# A minibinder against a CopY family repressor

The target is a bacterial transcriptional repressor of the CopY family.

Target sequence: MAKKKAELPELSRAEYDILRVLWKGGEQTVREAHDQLQQTYGWAYTTTKTMMDRMVAKGLLRRDTFHGVFVYTPLISRPAGLARFIQFFADRVLETDPSAVVAMFAKSQAISQDEIHELEQLLHQQRQEVK

Starting binder: VFSLKDAFRIFRDLFADANSPDVKEFLRDLREAKEAYEAALDDGDDDDDEAEERFRRSLRRIFRRFLRRLRRRRRR

Modelled complex:
């Protein structure tokens, strides 16, 4: 069984930043997210809307209707989104095991103990996939 | 796909609520390294590959320094 399913999604930079905005502010409209992303990307509103709707189709966000307005909720946890970055940084910048980055997050208290626990589980699952 | 510049934004977000002097220095060092990299890219005379490699080495050095200080302060 080539079970490399149901694991960390591959996120583009833009997708990660949209999720980040939603992790911080909770469920939001496209306009609310767009206003926060303008400093980073300079996108037109319609570009942000297209990106977020594509993320719904990919299972990264859930779109609901509230009083005739679409609102979006992240379906990917913050640790799940960070796991791919941690692997990237450890591999491409530090040339070491991801555990060094997790240790830094833990010692600096950058993320909660519950988030560290989830992150360690997700990174362990990825190591199992590699064989 | 992540780029090296993504590192600054992701660490800045992660540490947005942190008050530690070590964290503040870490983020300042990352921002300065990113700004130097961006300036090198905007300067038409620099080799983009060399600018990126310098940035990568700066990120590695900044991270290792930060982790070393965290280990020293939290050893017991």
């Amino acid at each position: 069984m080539a079970k490399k399913k149901a694991e960390l999604p591959e996120l583009s930079r833009a997708e990660y930043d949209i999720l980040r905005v939603l992790w911080k502010g909770g469920e939001q409209t496209v306009r609310e997210a767009h206003d926060q992303l303008q400093q980073t990307y300079g996108w037109a509103y319609t570009t942000t809307k297209t990106m977020m709707d594509r993320m719904v189709a990919k299972g990264l966000l859930r779109r609901d209707t509230f009083h005739g307005v679409f609102v979006y909720t992240p379906l990917i946890s913050r640790p799940a989104g960070l796991a791919r970055f941690i692997q990237f940084f450890a591999d491409r910048v530090l040339e070491t095991d991801p555990s060094a980055v997790v240790a830094m997050f833990a010692k600096s208290q950058a993320i909660s103990q519950d988030e560290i626990h989830e992150l360690e589980q997700l990174l362990h699952q990825q190591r199992q996939e590699v064989k | 796909v992540f780029s090296l510049k993504d590192a600054f934004r992701i660490f800045r977000d992660l540490f947005a609520d942190a008050n530690s002097p070590d964290v503040k220095e870490f983020l300042r060092d990352l921002r300065e390294a990113k700004e130097a990299y961006e300036a090198a890219l905007d300067d038409g005379d620099d080799d983009d590959d060399e600018a990126e490699e310098r940035f990568r080495r700066s990120l590695r050095r900044i991270f290792r320094r930060f982790l070393r200080r965290l280990r020293r302060r939290r050893r017991r």

All structures and binding effects described here are computed predictions, not experimental measurements.

## The binder's first and third helices

What Phe15 to Leu, Ala51 to Thr and Phe63 to Tyr do together is greatly reduce predicted binding. In the starting binder, Phe15 lies against target Met104, Ser108 and Ala110, Phe63 sits among target Phe89, Leu94, Val101 and Met104, and Ala51 has no stable partner. The variant cannot be placed reliably, so its contacts offer no explanation. The starting design remains the incumbent, the best so far and the basis for the next variant.

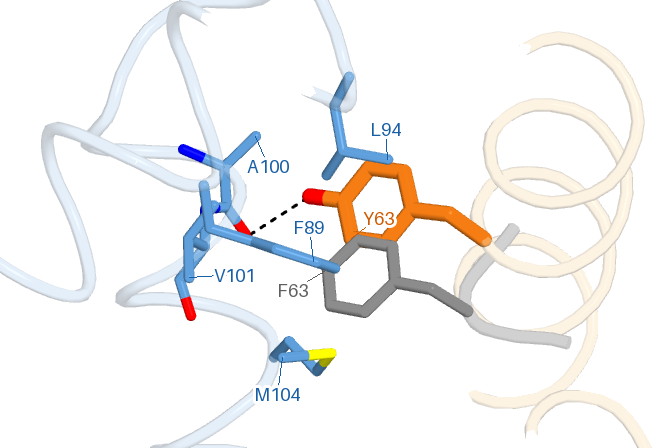
Binder Phe63 to Tyr near target Phe89, Leu94 and Met104, with the old side chain gray, the new one orange and target residues blue. Only one of the repeated predictions is pictured each time, with dashes for its possible hydrogen bonds; the description keeps to bonds found in a majority of the models.

The variant with Leu14 to Val and Ala18 to Ile is expected to bind more strongly than the incumbent. Val14, on helix 1, keeps leucine's contacts with target Leu82 and Phe105. In the following loop, Ile18 reaches target Ala110, where alanine had no steady contact, plausibly extending the nonpolar interface. Both substitutions carry forward.

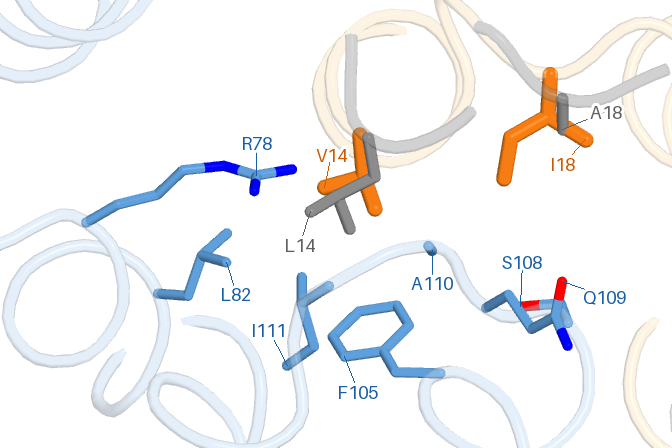
Binder Leu14 to Val and Ala18 to Ile, with target Leu82, Phe105 and Ala110.

If you change Phe2 to Met, Val14 to Leu and Arg56 to Ile, predicted binding falls sharply. Met2 keeps target Phe85 and Phe88 but loses Arg84, and Ile56 keeps target Val93 but loses Arg92. Binder Asp6 also loses its salt bridge to target Arg13. Position 14 retains its partners, making the other substitutions likelier causes.

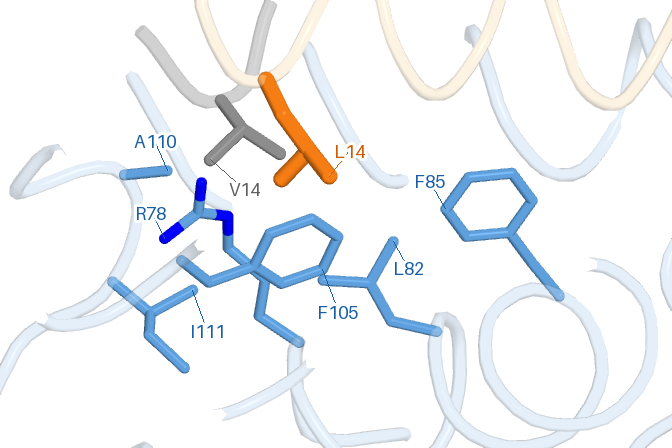
Binder Val14 to Leu beside target Leu82, Phe85 and Phe105.

The modelled effect of Arg9 to Tyr with Arg64 to Tyr, judged against the incumbent, is an improvement. Position 9 trades a salt bridge with target Asp17 for packing against target Arg13. Position 64 trades a hydrogen bond to the backbone of target Leu94 for packing against that residue. The rings may cover these surfaces better, and Tyr9 avoids putting a positive charge beside Arg13. Both are kept.

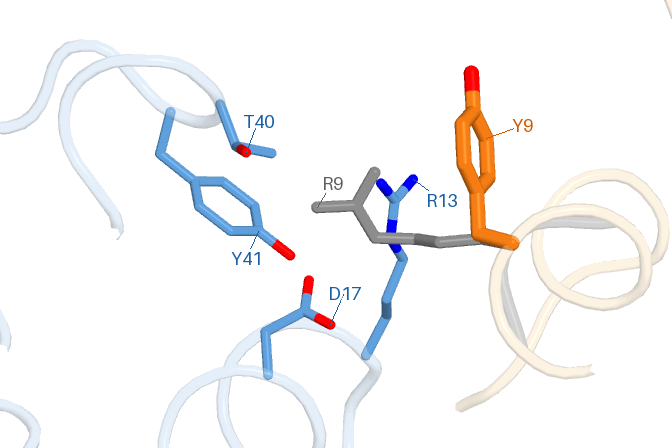
Binder Arg9 to Tyr near target Arg13 and Asp17.

Together, Ile10 to Val, Phe15 to Leu and Phe63 to Lys greatly weaken computed binding. The incumbent's Ile10 touches target Tyr16 and Phe85, while its Phe15 and Phe63 both meet target Met104. No dependable arrangement emerges for the variant. Burying lysine's charge in the nonpolar surroundings of position 63 would probably be costly, though that substitution is not tested alone.

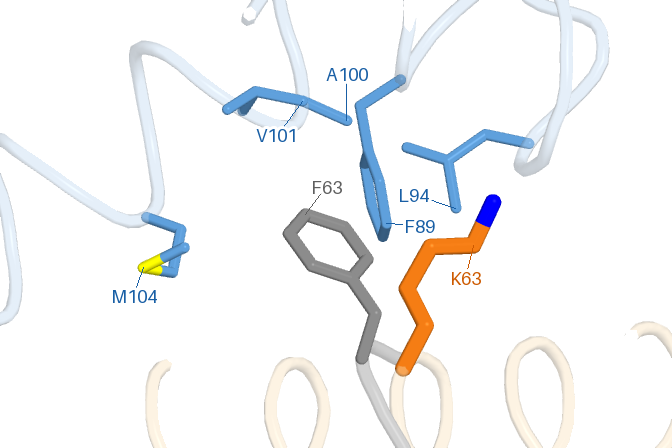
Binder Phe63 to Lys, overlaid on the earlier design's pose, among target Phe89, Leu94 and Met104.

## The binder's N terminus and the surface around target Met104

A variant carrying Val1 to Phe, Asp6 to Gln and Phe11 to Tyr is predicted to bind more weakly than the incumbent. Phe1 reaches target Leu8, Leu11, Leu60 and Ile76 but gives up valine's backbone hydrogen bond to Leu11. Gln6 bonds to that backbone instead, forfeiting the salt bridge with target Arg13. Tyr11 keeps the old ring's partners. The added packing apparently fails to repay what is lost.

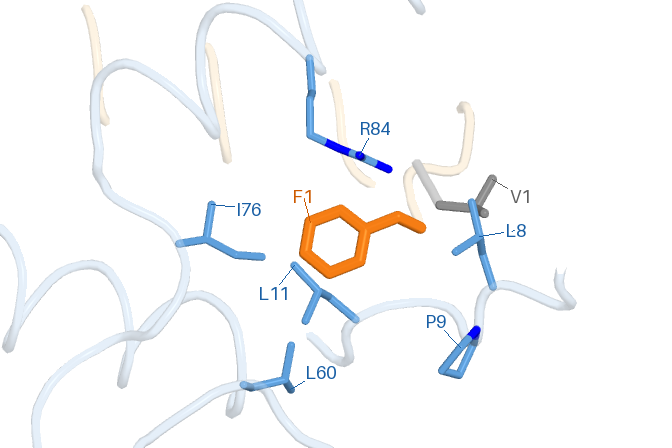
Binder Val1 to Phe near target Leu8, Leu11, Leu60 and Ile76, with the old binder overlaid on the new pose.

If you change Phe26 to Tyr and Phe66 to Tyr, modelled binding stays about level. Tyr26, on helix 2, newly touches target Met104, and Tyr66 keeps its own Met104 contact while adding a hydrogen bond to target Ser108. Binder Ile18 loses target Ala110, which may offset these gains. Neither substitution is retained.

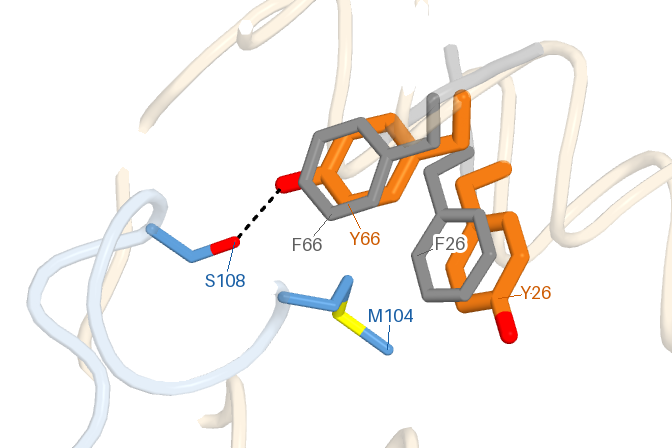
Binder Phe26 to Tyr and Phe66 to Tyr beside target Met104 and Ser108.

The predicted effect of Asp6 to Gly, Tyr9 to Leu and Phe63 to Tyr is a reduction in binding. Leu9 still meets target Arg13, but Gly6 only grazes it, with no salt bridge. Tyr63 hydrogen-bonds to the backbone of target Ala100 and no longer packs against Ala100 or Val101. Glycine also tends to destabilize helices, which could add to the cost.

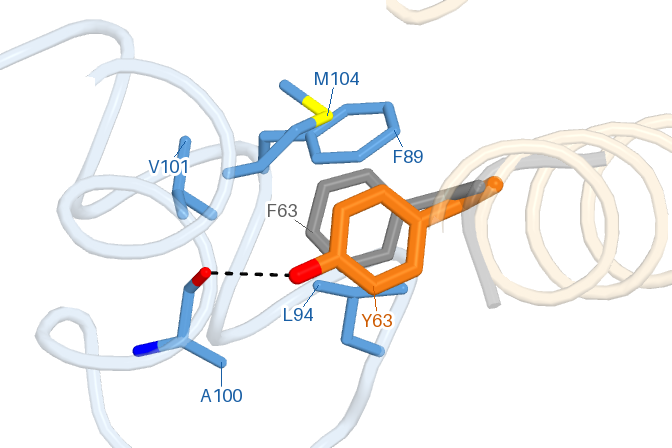
Binder Phe63 to Tyr among target Phe89, Leu94, Ala100, Val101 and Met104.

What Leu4 to Gln, Phe11 to Tyr and Leu67 to Ala do, basically, is leave predicted binding as it was. Gln4 largely gives up leucine's packing against target Phe88 and Arg92, and Ala67 no longer reaches target Met104. Tyr11 holds the same aromatic cluster as before, while binder Leu59 gains target Phe89. Either the replaced leucines contribute little or gains elsewhere compensate. The incumbent stays.

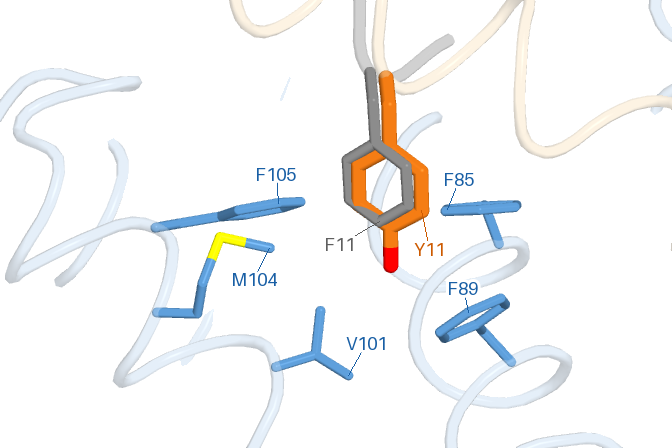
Binder Phe11 to Tyr among target Phe85, Phe89, Met104 and Phe105.

## Binder positions 15 and 63 and the flanking contacts

The variant combining Asp13 to His, Phe15 to Leu and Tyr64 to Arg is expected to bind far more weakly than the incumbent. Asp13 hydrogen-bonds to target Tyr16 and lies against Arg20, whereas histidine only brushes them. Leu15 keeps target Met104 and exchanges Ser108 and Ala110 for Phe105, and Arg64 loses target Leu94. With losses on both helices, no single substitution can be blamed.

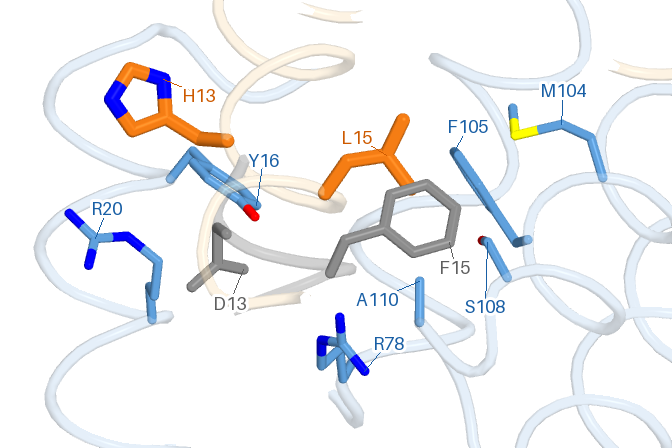
Binder Asp13 to His and Phe15 to Leu, with target Tyr16, Arg20, Met104 and Ser108.

If you change Phe2 to Arg, Phe15 to Ile and Phe63 to Ile, computed binding drops steeply. The incumbent's Phe2 nestles among target Leu11, Tyr16, Arg84, Phe85 and Phe88. The variant has no trustworthy placement, but a positive charge near Arg84 and the removal of rings across the interface are both plausible penalties.

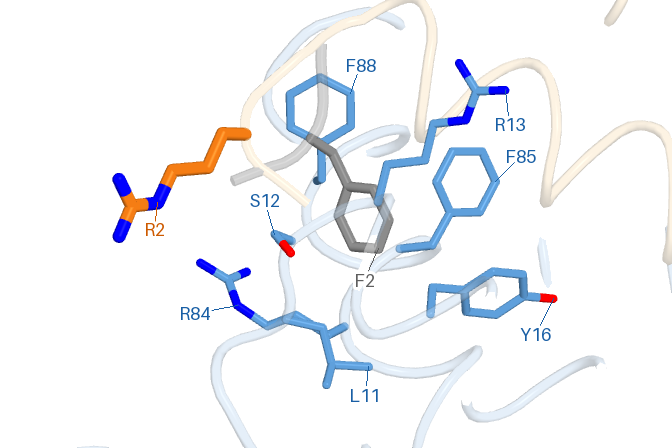
Binder Phe2 to Arg, overlaid on the earlier design's pose, near target Tyr16, Arg84, Phe85 and Phe88.

Judged against the incumbent, the effect of Ile10 to Thr with Phe15 to Met is weaker predicted binding. Thr10 keeps target Tyr16 and Phe85 and adds a hydrogen bond to Arg20. Met15 keeps target Met104 but shifts from Ser108 and Ala110 to Phe105, and binder Tyr9 leaves target Arg13. New hydrogen bonds must compete with water and may not make up for reduced nonpolar burial.

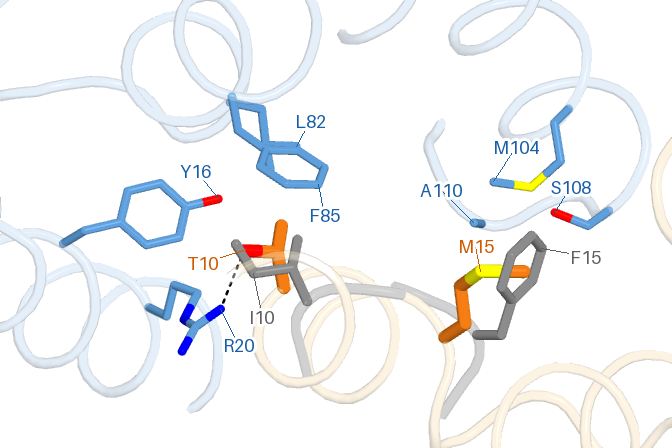
Binder Ile10 to Thr and Phe15 to Met, with target Tyr16, Arg20, Phe85 and Met104.

What Phe15 to Val and Arg56 to Tyr do is sharply reduce modelled binding. In the incumbent, Arg56 rests against target Arg92, hydrogen-bonds to the Val93 backbone and forms a salt bridge with Glu95. Tyrosine cannot supply that charge, and valine has much less reach than phenylalanine. Either could matter, but the variant's position is too uncertain to tell.

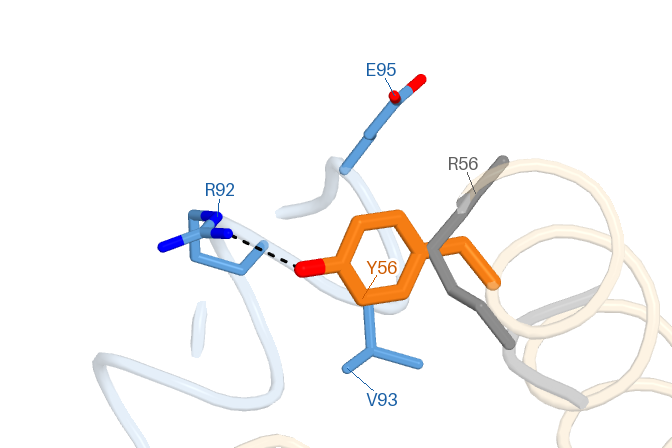
Binder Arg56 to Tyr beside target Arg92, Val93 and Glu95.

The variant with Val1 to Ser, Phe63 to Tyr and Leu70 to Val is expected to bind on par with the incumbent. Ser1 preserves the backbone hydrogen bond to target Leu11, and Tyr63 again bonds to the backbone of target Ala100. Val70 merely skims target Lys107, where leucine covers Met104, Lys107 and Ser108. Tyr63 thus looks tolerable, suggesting that its companion substitutions contributed to the earlier losses. Nothing carries forward.

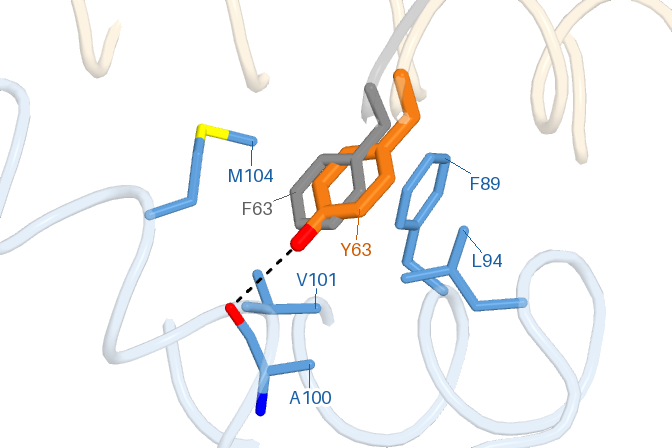
Binder Phe63 to Tyr near target Phe89, Ala100 and Met104.

## Around target Tyr16 and Phe85

If you change Phe11 to Tyr, Val14 to Asn and Phe15 to Leu, predicted binding goes up. Tyr11 keeps target Phe85, Phe89, Met104 and Phe105. Asn14 leaves target Leu82, keeps Phe105 and hydrogen-bonds to Tyr16 and Arg78. Leu15 retains only target Met104, but binder Ile18 picks up target Ser108. Since Tyr11 and Leu15 have appeared without improvement before, the asparagine's bonds are an appealing explanation, although the combination may be what counts. All three enter the incumbent.

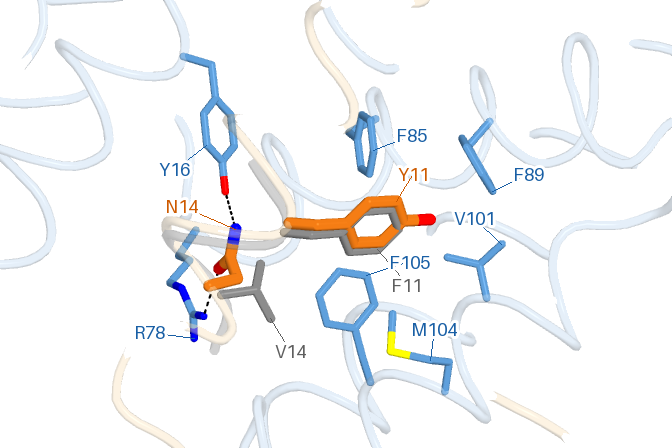
Binder Phe11 to Tyr and Val14 to Asn, with target Tyr16, Arg78, Phe85 and Phe105.

The computed effect of Ile10 to Met, Arg12 to Val and Tyr64 to Arg is a large reduction in binding. Removing Arg12 should ease repulsion from target Arg13, but the variant also replaces the binder's Ile10, which meets target Tyr16 and Phe85, and its Tyr64, which covers target Leu94. Without a reliable bound structure, the cause stays open.

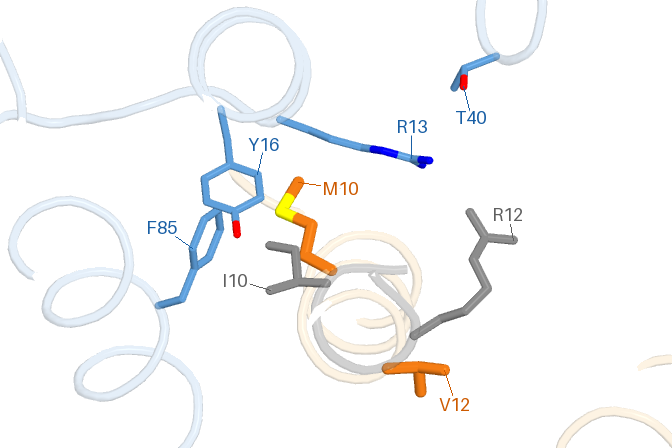
Binder Ile10 to Met and Arg12 to Val near target Arg13, Tyr16 and Phe85.

Together, Phe2 to Met and Leu70 to Val greatly lower predicted binding. Met2 keeps target Phe85 and Phe88 but loses Leu11, Ser12, Arg13, Tyr16 and Arg84, and binder Val1 loses its backbone hydrogen bond. Val70 retains only target Lys107. Because Val70 appeared earlier in a neutral variant, losing the ring at position 2 is the likelier cause. The incumbent stays.

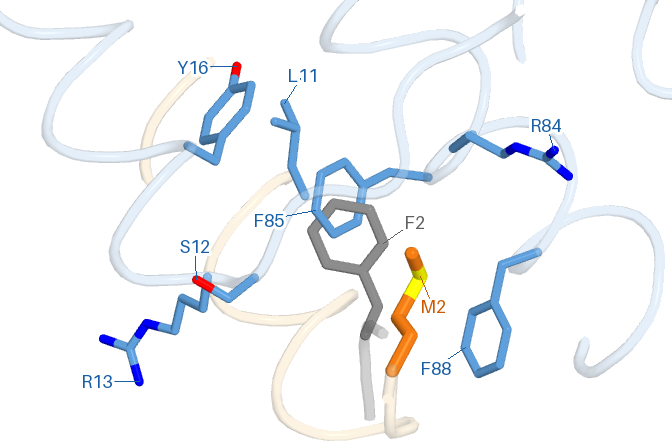
Binder Phe2 to Met among target Leu11, Tyr16, Arg84, Phe85 and Phe88.

## The whole interface

The best design carries Arg9 to Tyr, Phe11 to Tyr, Leu14 to Asn, Phe15 to Leu, Ala18 to Ile and Arg64 to Tyr. It is predicted to bind far better than the start, with a confidently modelled interface.

Final binder: VFSLKDAFYIYRDNLADINSPDVKEFLRDLREAKEAYEAALDDGDDDDDEAEERFRRSLRRIFYRFLRRLRRRRRR

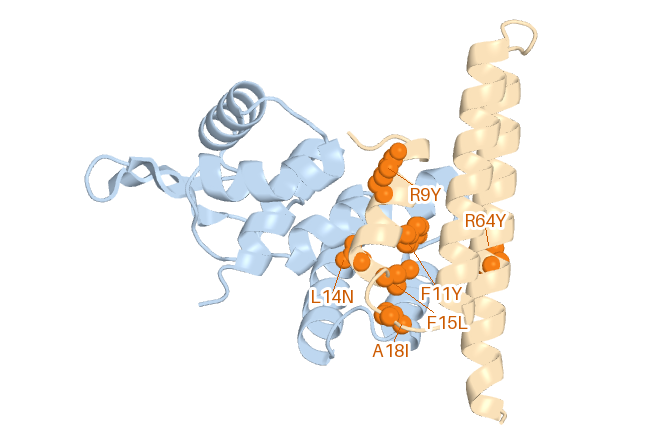
The final complex, with the target pale blue, the binder pale orange and side chains that differ from the start as orange spheres.

The predictions favor a binder that covers target Phe85, Phe88, Phe89, Met104 and Phe105 with a largely aromatic core: phenylalanine at binder position 2, isoleucine at 10, and phenylalanine or tyrosine at 11 and 63. Around it, they favor tyrosines at 9 and 64 against target Arg13 and Leu94, and a larger nonpolar side chain at 18 near target Ala110. Asparagine at 14 supplies hydrogen bonds to target Tyr16 and Arg78. Leucine at 15 is favored only alongside binder Tyr11 and Asn14; every other variant that replaces Phe15 loses predicted binding.

The predictions disfavor variants that replace binder Phe2, Asp6, Ile10 or Arg56, put lysine or isoleucine at 63, or return 64 to arginine. Binder positions 4, 67 and 70 appear more forgiving, and an extra hydrogen bond does not guarantee a gain. Because every variant combines substitutions, each preference for a single position remains an inference.